Client: Which surface of the target does this minibinder cover?

Consultant: It covers a largely helical patch on an ankyrin repeat-containing protein, where exposed hydrophobic side chains lie among polar and charged ones. All the structures and binding effects we discuss are computed rather than measured.

Client: Here is the target sequence: MNKNNTVQLKAAAEVGNIDFFYAVIQDDPYILECMDSIPFVETPLHVAASKGHLKFATEIMMLKPSFALKLNQQGFSPIHLAMQNDQTMMVYRFVNLNKDLVRVRGREGMTPLHFASQIGEVDLLAEFLFLCPESLST

And here is the 87-residue starting binder: MDEEDLSEEEVEEFLELLDEFGDDDDLLDEFSDEELRELIIRFEDRAENPRIREYYRQRYRRAREYFDDERDAYRFMFRFIRYLRRR

Backbone model:
Amino acid sequence: MNKNNTVQLKAAAEVGNIDFFYAVIQDDPYILECMDSIPFVETPLHVAASKGHLKFATEIMMLKPSFALKLNQQGFSPIHLAMQNDQTMMVYRFVNLNKDLVRVRGREGMTPLHFASQIGEVDLLAEFLFLCPESLST
Amino acid sequence: MDEEDLSEEEVEEFLELLDEFGDDDDLLDEFSDEELRELIIRFEDRAENPRIREYYRQRYRRAREYFDDERDAYRFMFRFIRYLRRR
């Protein structure tokens, strides 16, 4: 895995530049699989989720869905980071793309539902329950 | 569905144009929706490894579920196909 290309992928995610992202993975076509093999890694999806780049994150979710389950070095998945950074539209986008993400386990087994409750995000809790009533049965 | 047979030469010509131009509107507008769907399926079926073929089918299924406009799902699949071919 080319370390310079990893830096470039994250730079593309920081600004939401999809064309640049595709240029990098075309030059290093195995880079995404290599990231996937690392147990705890910050992926471009983590960065985009933190920054609220909706279209960029949607493309990555479609291209490499497994990144939504990856934990960074602090034990957070992309949806947890979106919540930490008050990226409410990103959280909504993640759940609409894959409603099972409301139950993804991060650091210490915390799910997005548990995390929203713990940090007092009442509006997100209401939206989770409206979009995915099954989340109550955890 | 069975009457939509693009020749193998037509499929290969499309893939070469896709490699060069990407999911460009001028390229994709030359084909009907049925032909675009056939091109995606023909690419998926070229994978000899069943696990790889299923991986491609999952991407197509997810794209169709997400996009209200089927053409947007096709455009995504052609970006995906182009990426795979450059590897």

How do they fit together?

Consultant: On the binder's fourth helix, R59 rests on target P65, and Y66 lies against target T58, M62 and L97. On its fifth helix, F76 covers target E59, M62 and L63, while R79 touches target Y22 and forms a salt bridge with target E59. Further along, binder Y83 meets target I25 and L63, binder R86 meets target Q26, and the binder's last residue, R87, reaches target P29, Y30 and E33.

Client: Is the binder swap R59I an upgrade over the starting design?

Consultant: No, it's predicted to be a large downgrade. Arginine lies against the ring of target P65, whereas the isoleucine variant has no reliable bound structure. A short, branched side chain may be unable to reach that surface.

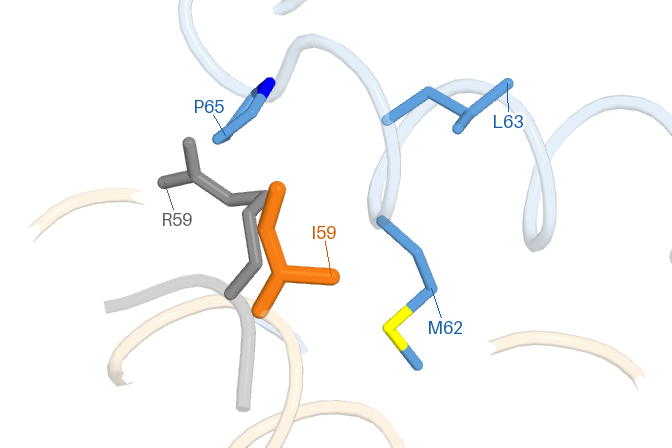
Binder R59I beside target M62, L63 and P65, with the old side chain in gray, the new one in orange and target residues in blue. Dashes in these pictures mark polar contacts in a single prediction; the description keeps to bonds found in a majority of the models.

Client: How does the R79Y variant bind compared with the start?

Consultant: Much more weakly, by prediction, and it cannot be placed on the target with confidence. Tyrosine could in principle stack against target Y22, but it has no positive charge to pair with target E59, which is a likely cost.

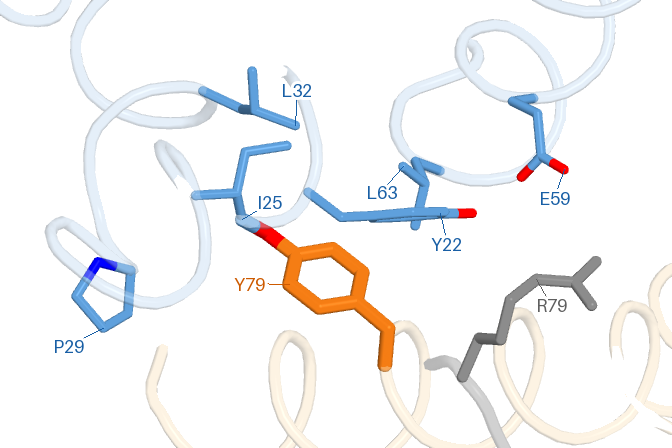
Binder R79Y with nearby target residues, including Y22, E59 and L63.

Client: Is binding impaired or enhanced by R82S?

Consultant: Severely impaired, in the prediction, with no dependable binding arrangement. The original arginine, on the fifth helix, only grazes target Q26, so its direct contacts don't explain a loss this large.

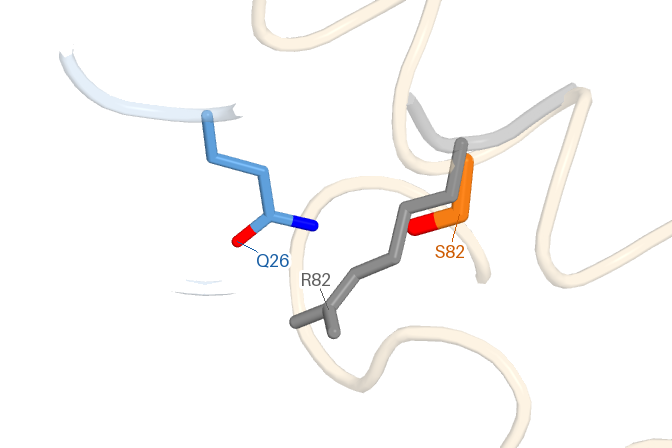
Binder R82S near target Q26, with the variant laid onto the earlier design's pose.

Client: Does R59L do anything to binding at all?

Consultant: Yes, it's predicted to weaken it, and the variant's position on the target is uncertain. Leucine, like isoleucine, fails to stand in for arginine beside target P65, suggesting that a hydrophobic side chain alone is not enough there.

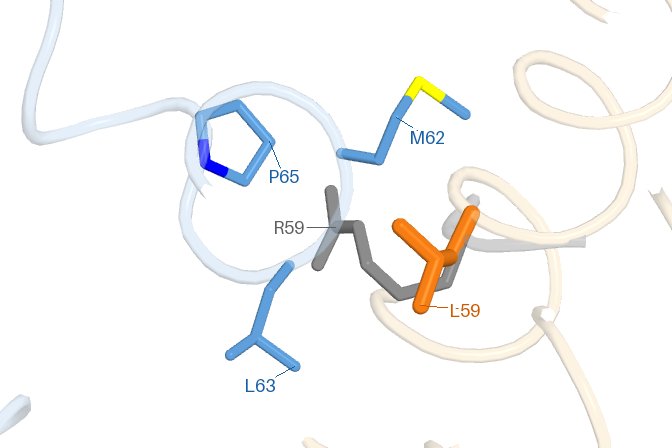
Binder R59L near target M62, L63 and P65, with the variant laid onto the earlier design's pose.

Client: Would ordering F76I give me a better binder than I have now?

Consultant: No, expect a worse one. The phenylalanine ring spans target E59, M62 and L63, and isoleucine yields no trustworthy complex. A broad, flat ring probably covers this patch better than a smaller, branched group.

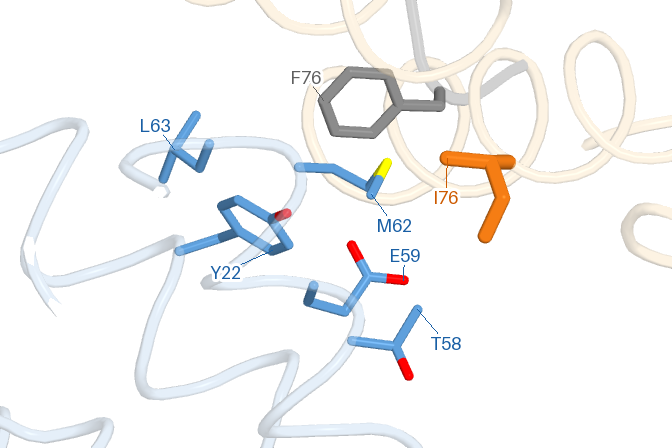
Binder F76I with target Y22, T58, E59, M62 and L63.

Client: Is R87L an upgrade over the start?

Consultant: Yes, it's a predicted upgrade. At the binder's tip, leucine keeps the contacts with target P29 and Y30 and gives up the salt bridge to target E33. Those two rings plausibly suit a hydrophobic partner, while an exposed salt bridge often contributes little because water competes for both charges. The R87L variant becomes the current lead, and we build on it.

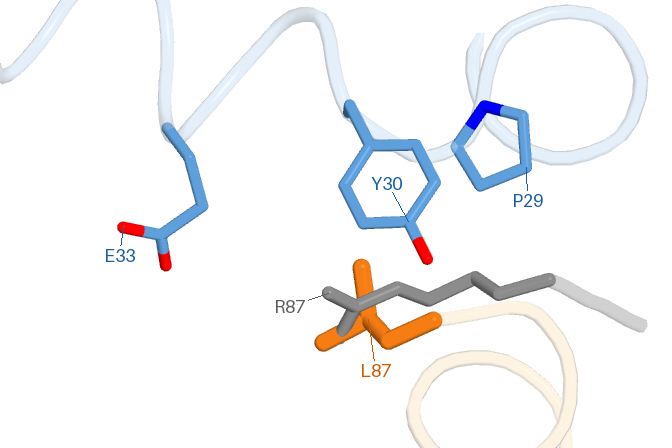
Binder R87L with target P29, Y30 and E33.

Client: Describe how the R86K variant binds compared with the current lead.

Consultant: Its predicted binding is about the same. In the lead, binder R86 lies against target Q26 and P29 and hydrogen-bonds to the backbone of that glutamine. Lysine keeps both contacts without the bond, so the bond seems dispensable. The lead keeps R86.

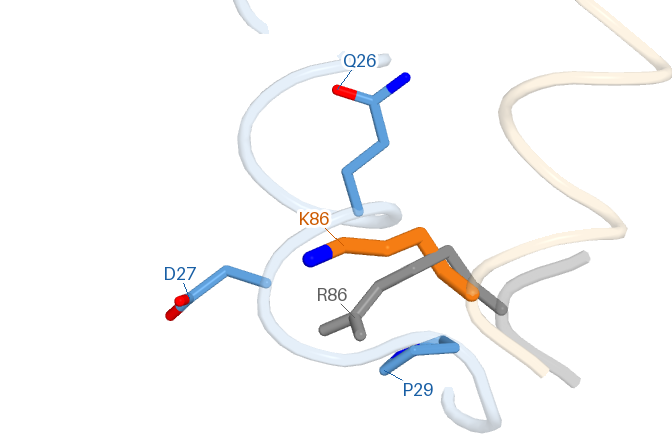
Binder R86K with target Q26, D27 and P29.

Client: Does R82L impair binding, preserve it or enhance it?

Consultant: It's predicted to impair it. In the current lead, binder R82 rests on target Q26, whereas leucine finds no lasting contact. Binder R86 also loses its hydrogen bond to that glutamine's backbone. A new contact between binder Y55 and target P65 apparently doesn't compensate.

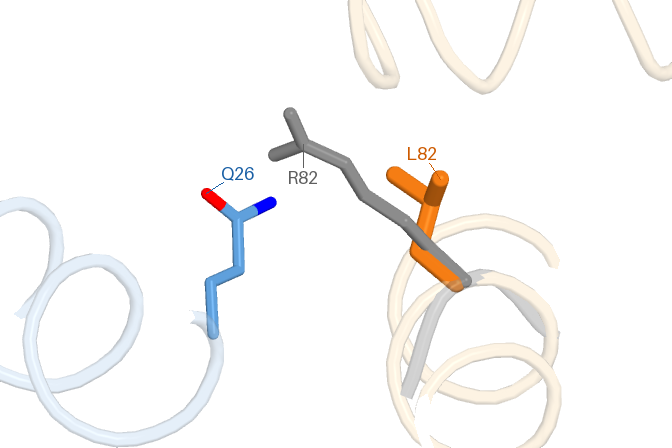
Binder R82L near target Q26.

Client: Does Y83F have any effect on binding?

Consultant: Yes, it greatly weakens predicted binding. The lead's tyrosine nestles against target I25, L32 and L63, yet removing only its hydroxyl leaves no credible bound arrangement. The hydroxyl may help orient the ring, but those hydrophobic contacts don't explain the loss.

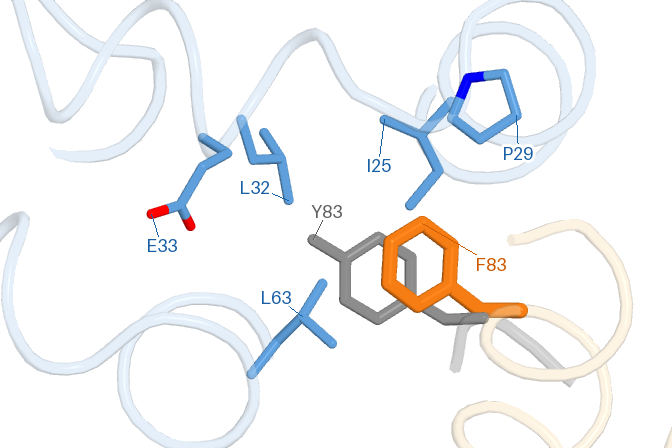
Binder Y83F with target I25, P29, L32, E33 and L63.

Client: Would ordering N49S get me a better binder?

Consultant: No, the prediction is for a roughly equivalent one. This position sits in a binder loop, where neither asparagine nor serine keeps in contact with the target. The swap isn't carried forward.

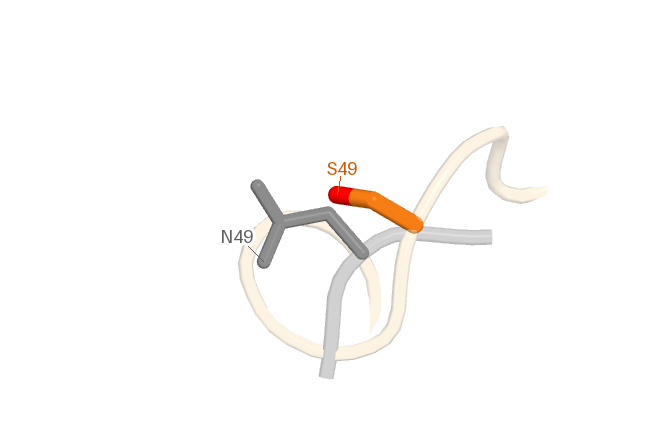
Binder N49S, with no target residue close enough to be drawn.

Client: Is Y66L an upgrade over the current lead?

Consultant: No, it's a predicted sideways move. In the lead, tyrosine touches target T58 and L97 and hydrogen-bonds to target R93. Leucine loses the bond, keeps the other two contacts and adds target M62. Elsewhere, binder R62 gains contact with target L97, while binder R59 leaves target P65. The gains and losses seem to balance, and Y66 stays.

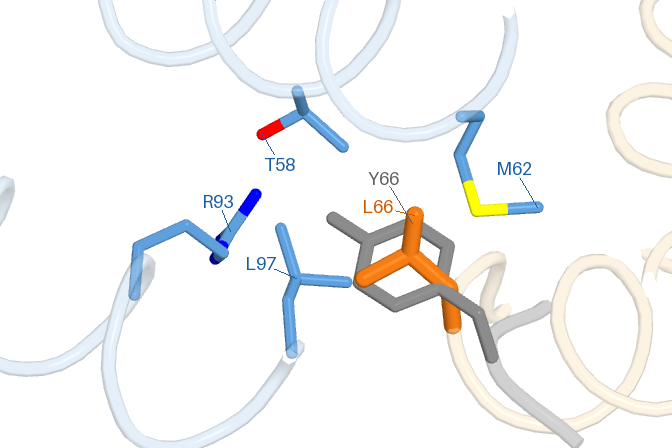
Binder Y66L with target T58, M62, R93 and L97.

Client: How does the L87A variant bind relative to the lead?

Consultant: Far more weakly, as modelled. Leucine covers target P29 and Y30, while alanine only brushes the proline. This suggests that leucine's advantage depends on filling that space, beyond simply removing arginine's charge.

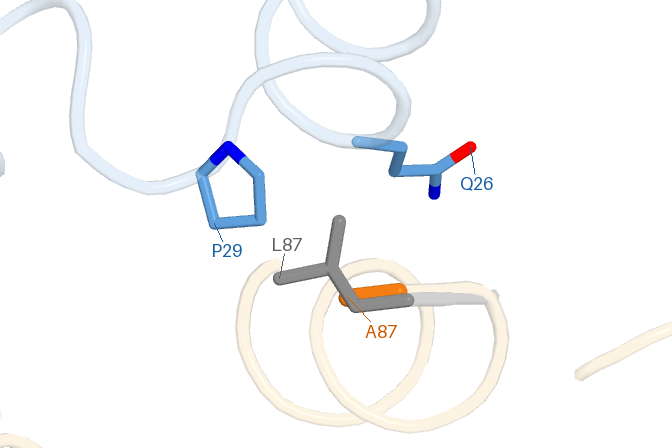
Binder L87A near target Q26 and P29, with the old binder laid onto the new pose.

Client: With L87 in the binder, is binding enhanced or impaired by R59L?

Consultant: Heavily impaired, according to the prediction. Arginine still lies on target P65 in this lead, and leucine again gives no reliable complex. The improved tip doesn't appear to make up for changing the fourth helix here.

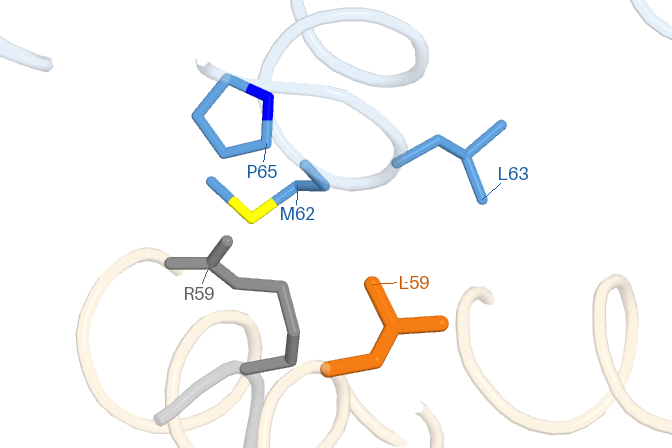
Binder R59L with target M62, L63 and P65.

Client: Does R82Q do anything to binding?

Consultant: Yes, it's computed to weaken it sharply. Glutamine doesn't maintain arginine's contact with target Q26. Serine, leucine and glutamine all lack arginine's reach and charge, so either may matter, though this one contact hardly accounts for the size of the effect.

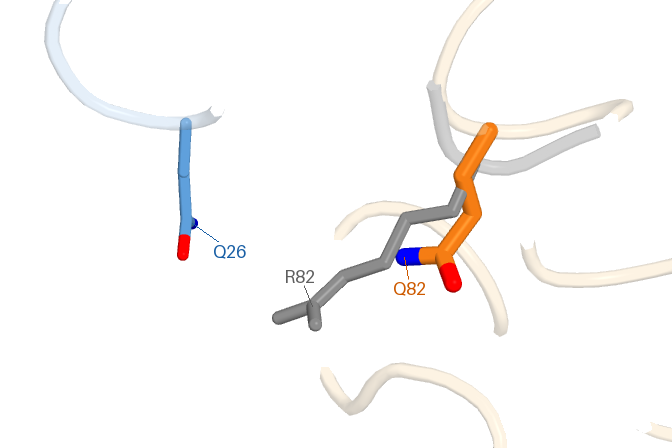
Binder R82Q near target Q26.

Client: Would I get a better binder by ordering R79M?

Consultant: No, expect a much worse one, with no well-defined placement on the target. Methionine mimics the flexible stalk of arginine, which lies by target Y22, but cannot form the salt bridge to target E59. Together with R79Y, this points to a need for positive charge.

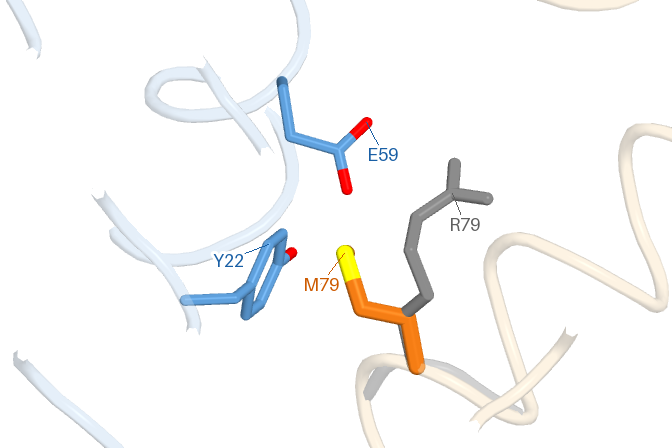
Binder R79M near target Y22 and E59, with the variant laid onto the earlier design's pose.

Client: Is F80I an upgrade over the current lead?

Consultant: Yes, a large predicted upgrade. Both side chains touch target L63 from the fifth helix, so the contacts alone don't explain it. The smaller isoleucine may fit more comfortably and let neighbouring side chains settle. The current lead is now R87L+F80I.

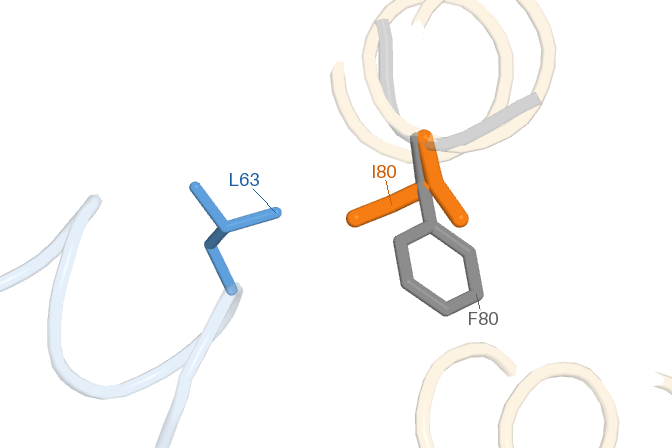
Binder F80I beside target L63.

Client: Describe how R86K binds when added to this lead.

Consultant: About as well as the lead does, by prediction. Lysine again keeps the contacts with target Q26 and P29 and loses the hydrogen bond to the glutamine's backbone. Binder Y83 gains a hydrogen bond to the backbone of target P29, but with no clear net benefit, the lead keeps its arginine.

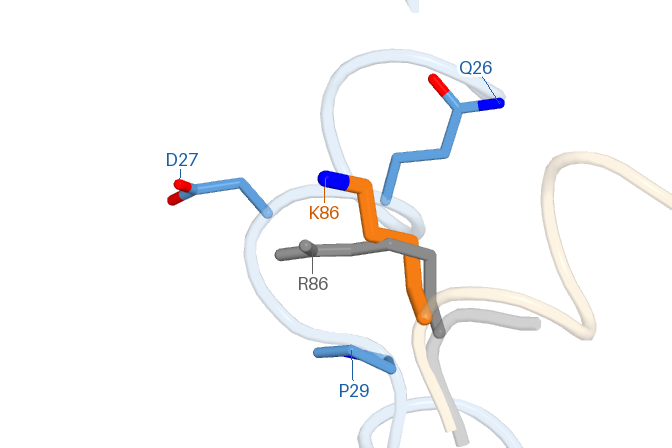
Binder R86K beside target Q26, D27 and P29.

Client: Is binding impaired, preserved or enhanced by Y56H?

Consultant: It's predicted to be badly impaired, and the bound structure becomes uncertain. This fourth-helix tyrosine has no persistent contact with the target, so the interface offers no explanation. It may instead support the binder's own fold.

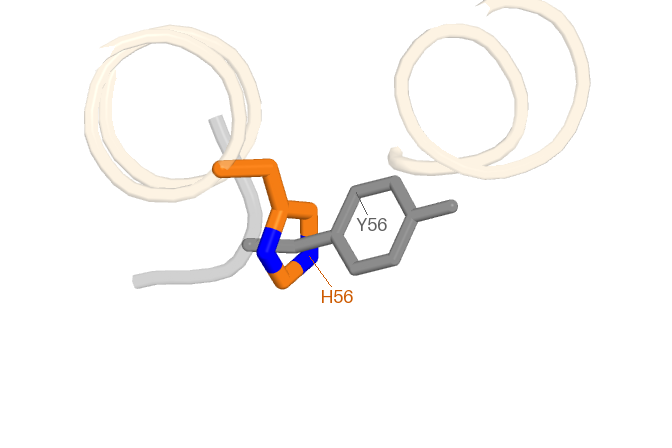
Binder Y56H, with no target residue near enough to be drawn.

Client: Does L87F change binding at all?

Consultant: Yes, predicted binding is far weaker. Phenylalanine keeps target P29 but loses target Y30. Binder I80, R82 and Y83 also lose their contacts with target L63, Q26 and I25, respectively, while binder R59 picks up target L63 and binder Y83 picks up target Y22. The bulkier ring seems to shift the whole interface.

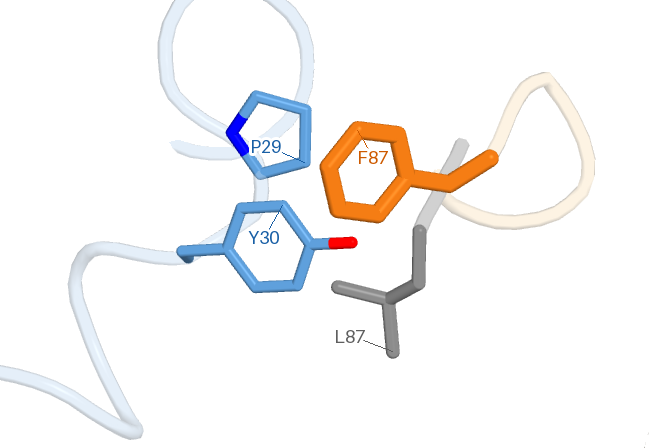
Binder L87F with target P29 and Y30.

Client: Which design comes out best overall?

Consultant: R87L+F80I, which is predicted to bind far better than the start and has a confidently modelled interface. Its sequence is: MDEEDLSEEEVEEFLELLDEFGDDDDLLDEFSDEELRELIIRFEDRAENPRIREYYRQRYRRAREYFDDERDAYRFMFRIIRYLRRL

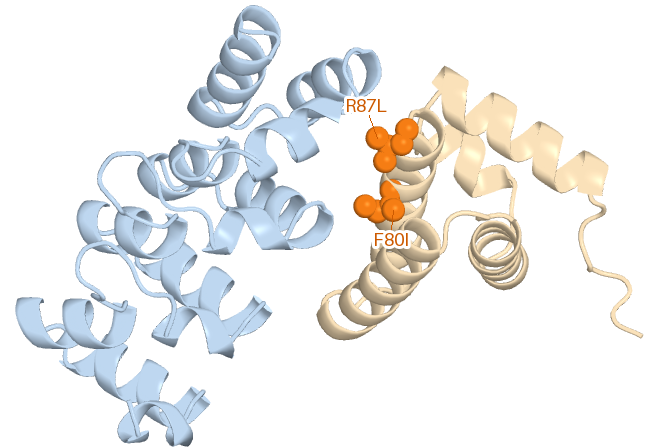
The whole final complex, with the target in pale blue, the binder in pale orange and the swapped side chains, I80 and L87, as orange spheres.

Client: So what does this target want from a binder?

Consultant: The predictions favor well-sized hydrophobic side chains across the patch. Binder F76 supplies a ring over target E59 and M62, binder I80 a compact branch against target L63, and binder Y83 a tyrosine against target I25, L32 and L63. At the tip, leucine suits target P29 and Y30 better than arginine, alanine or phenylalanine. Binder position 66 accepts tyrosine or leucine against target T58, M62 and L97.

Around these, they favor arginines: binder R79 to pair with target E59, binder R82 to reach target Q26, and binder R59 to lie on target P65 and hydrogen-bond to the backbone of target M62. Binder position 86 accepts arginine or lysine. Binder Y55 and R62 also hydrogen-bond to the target's backbone, at L63 and L97 respectively, though no swap tests them.

The predictions argue against neutral replacements at binder positions 59, 79 and 82, against trading the ring at 76 for isoleucine, and against removing the hydroxyl at 83. They also favor keeping binder Y56, even though it makes no lasting contact with the target.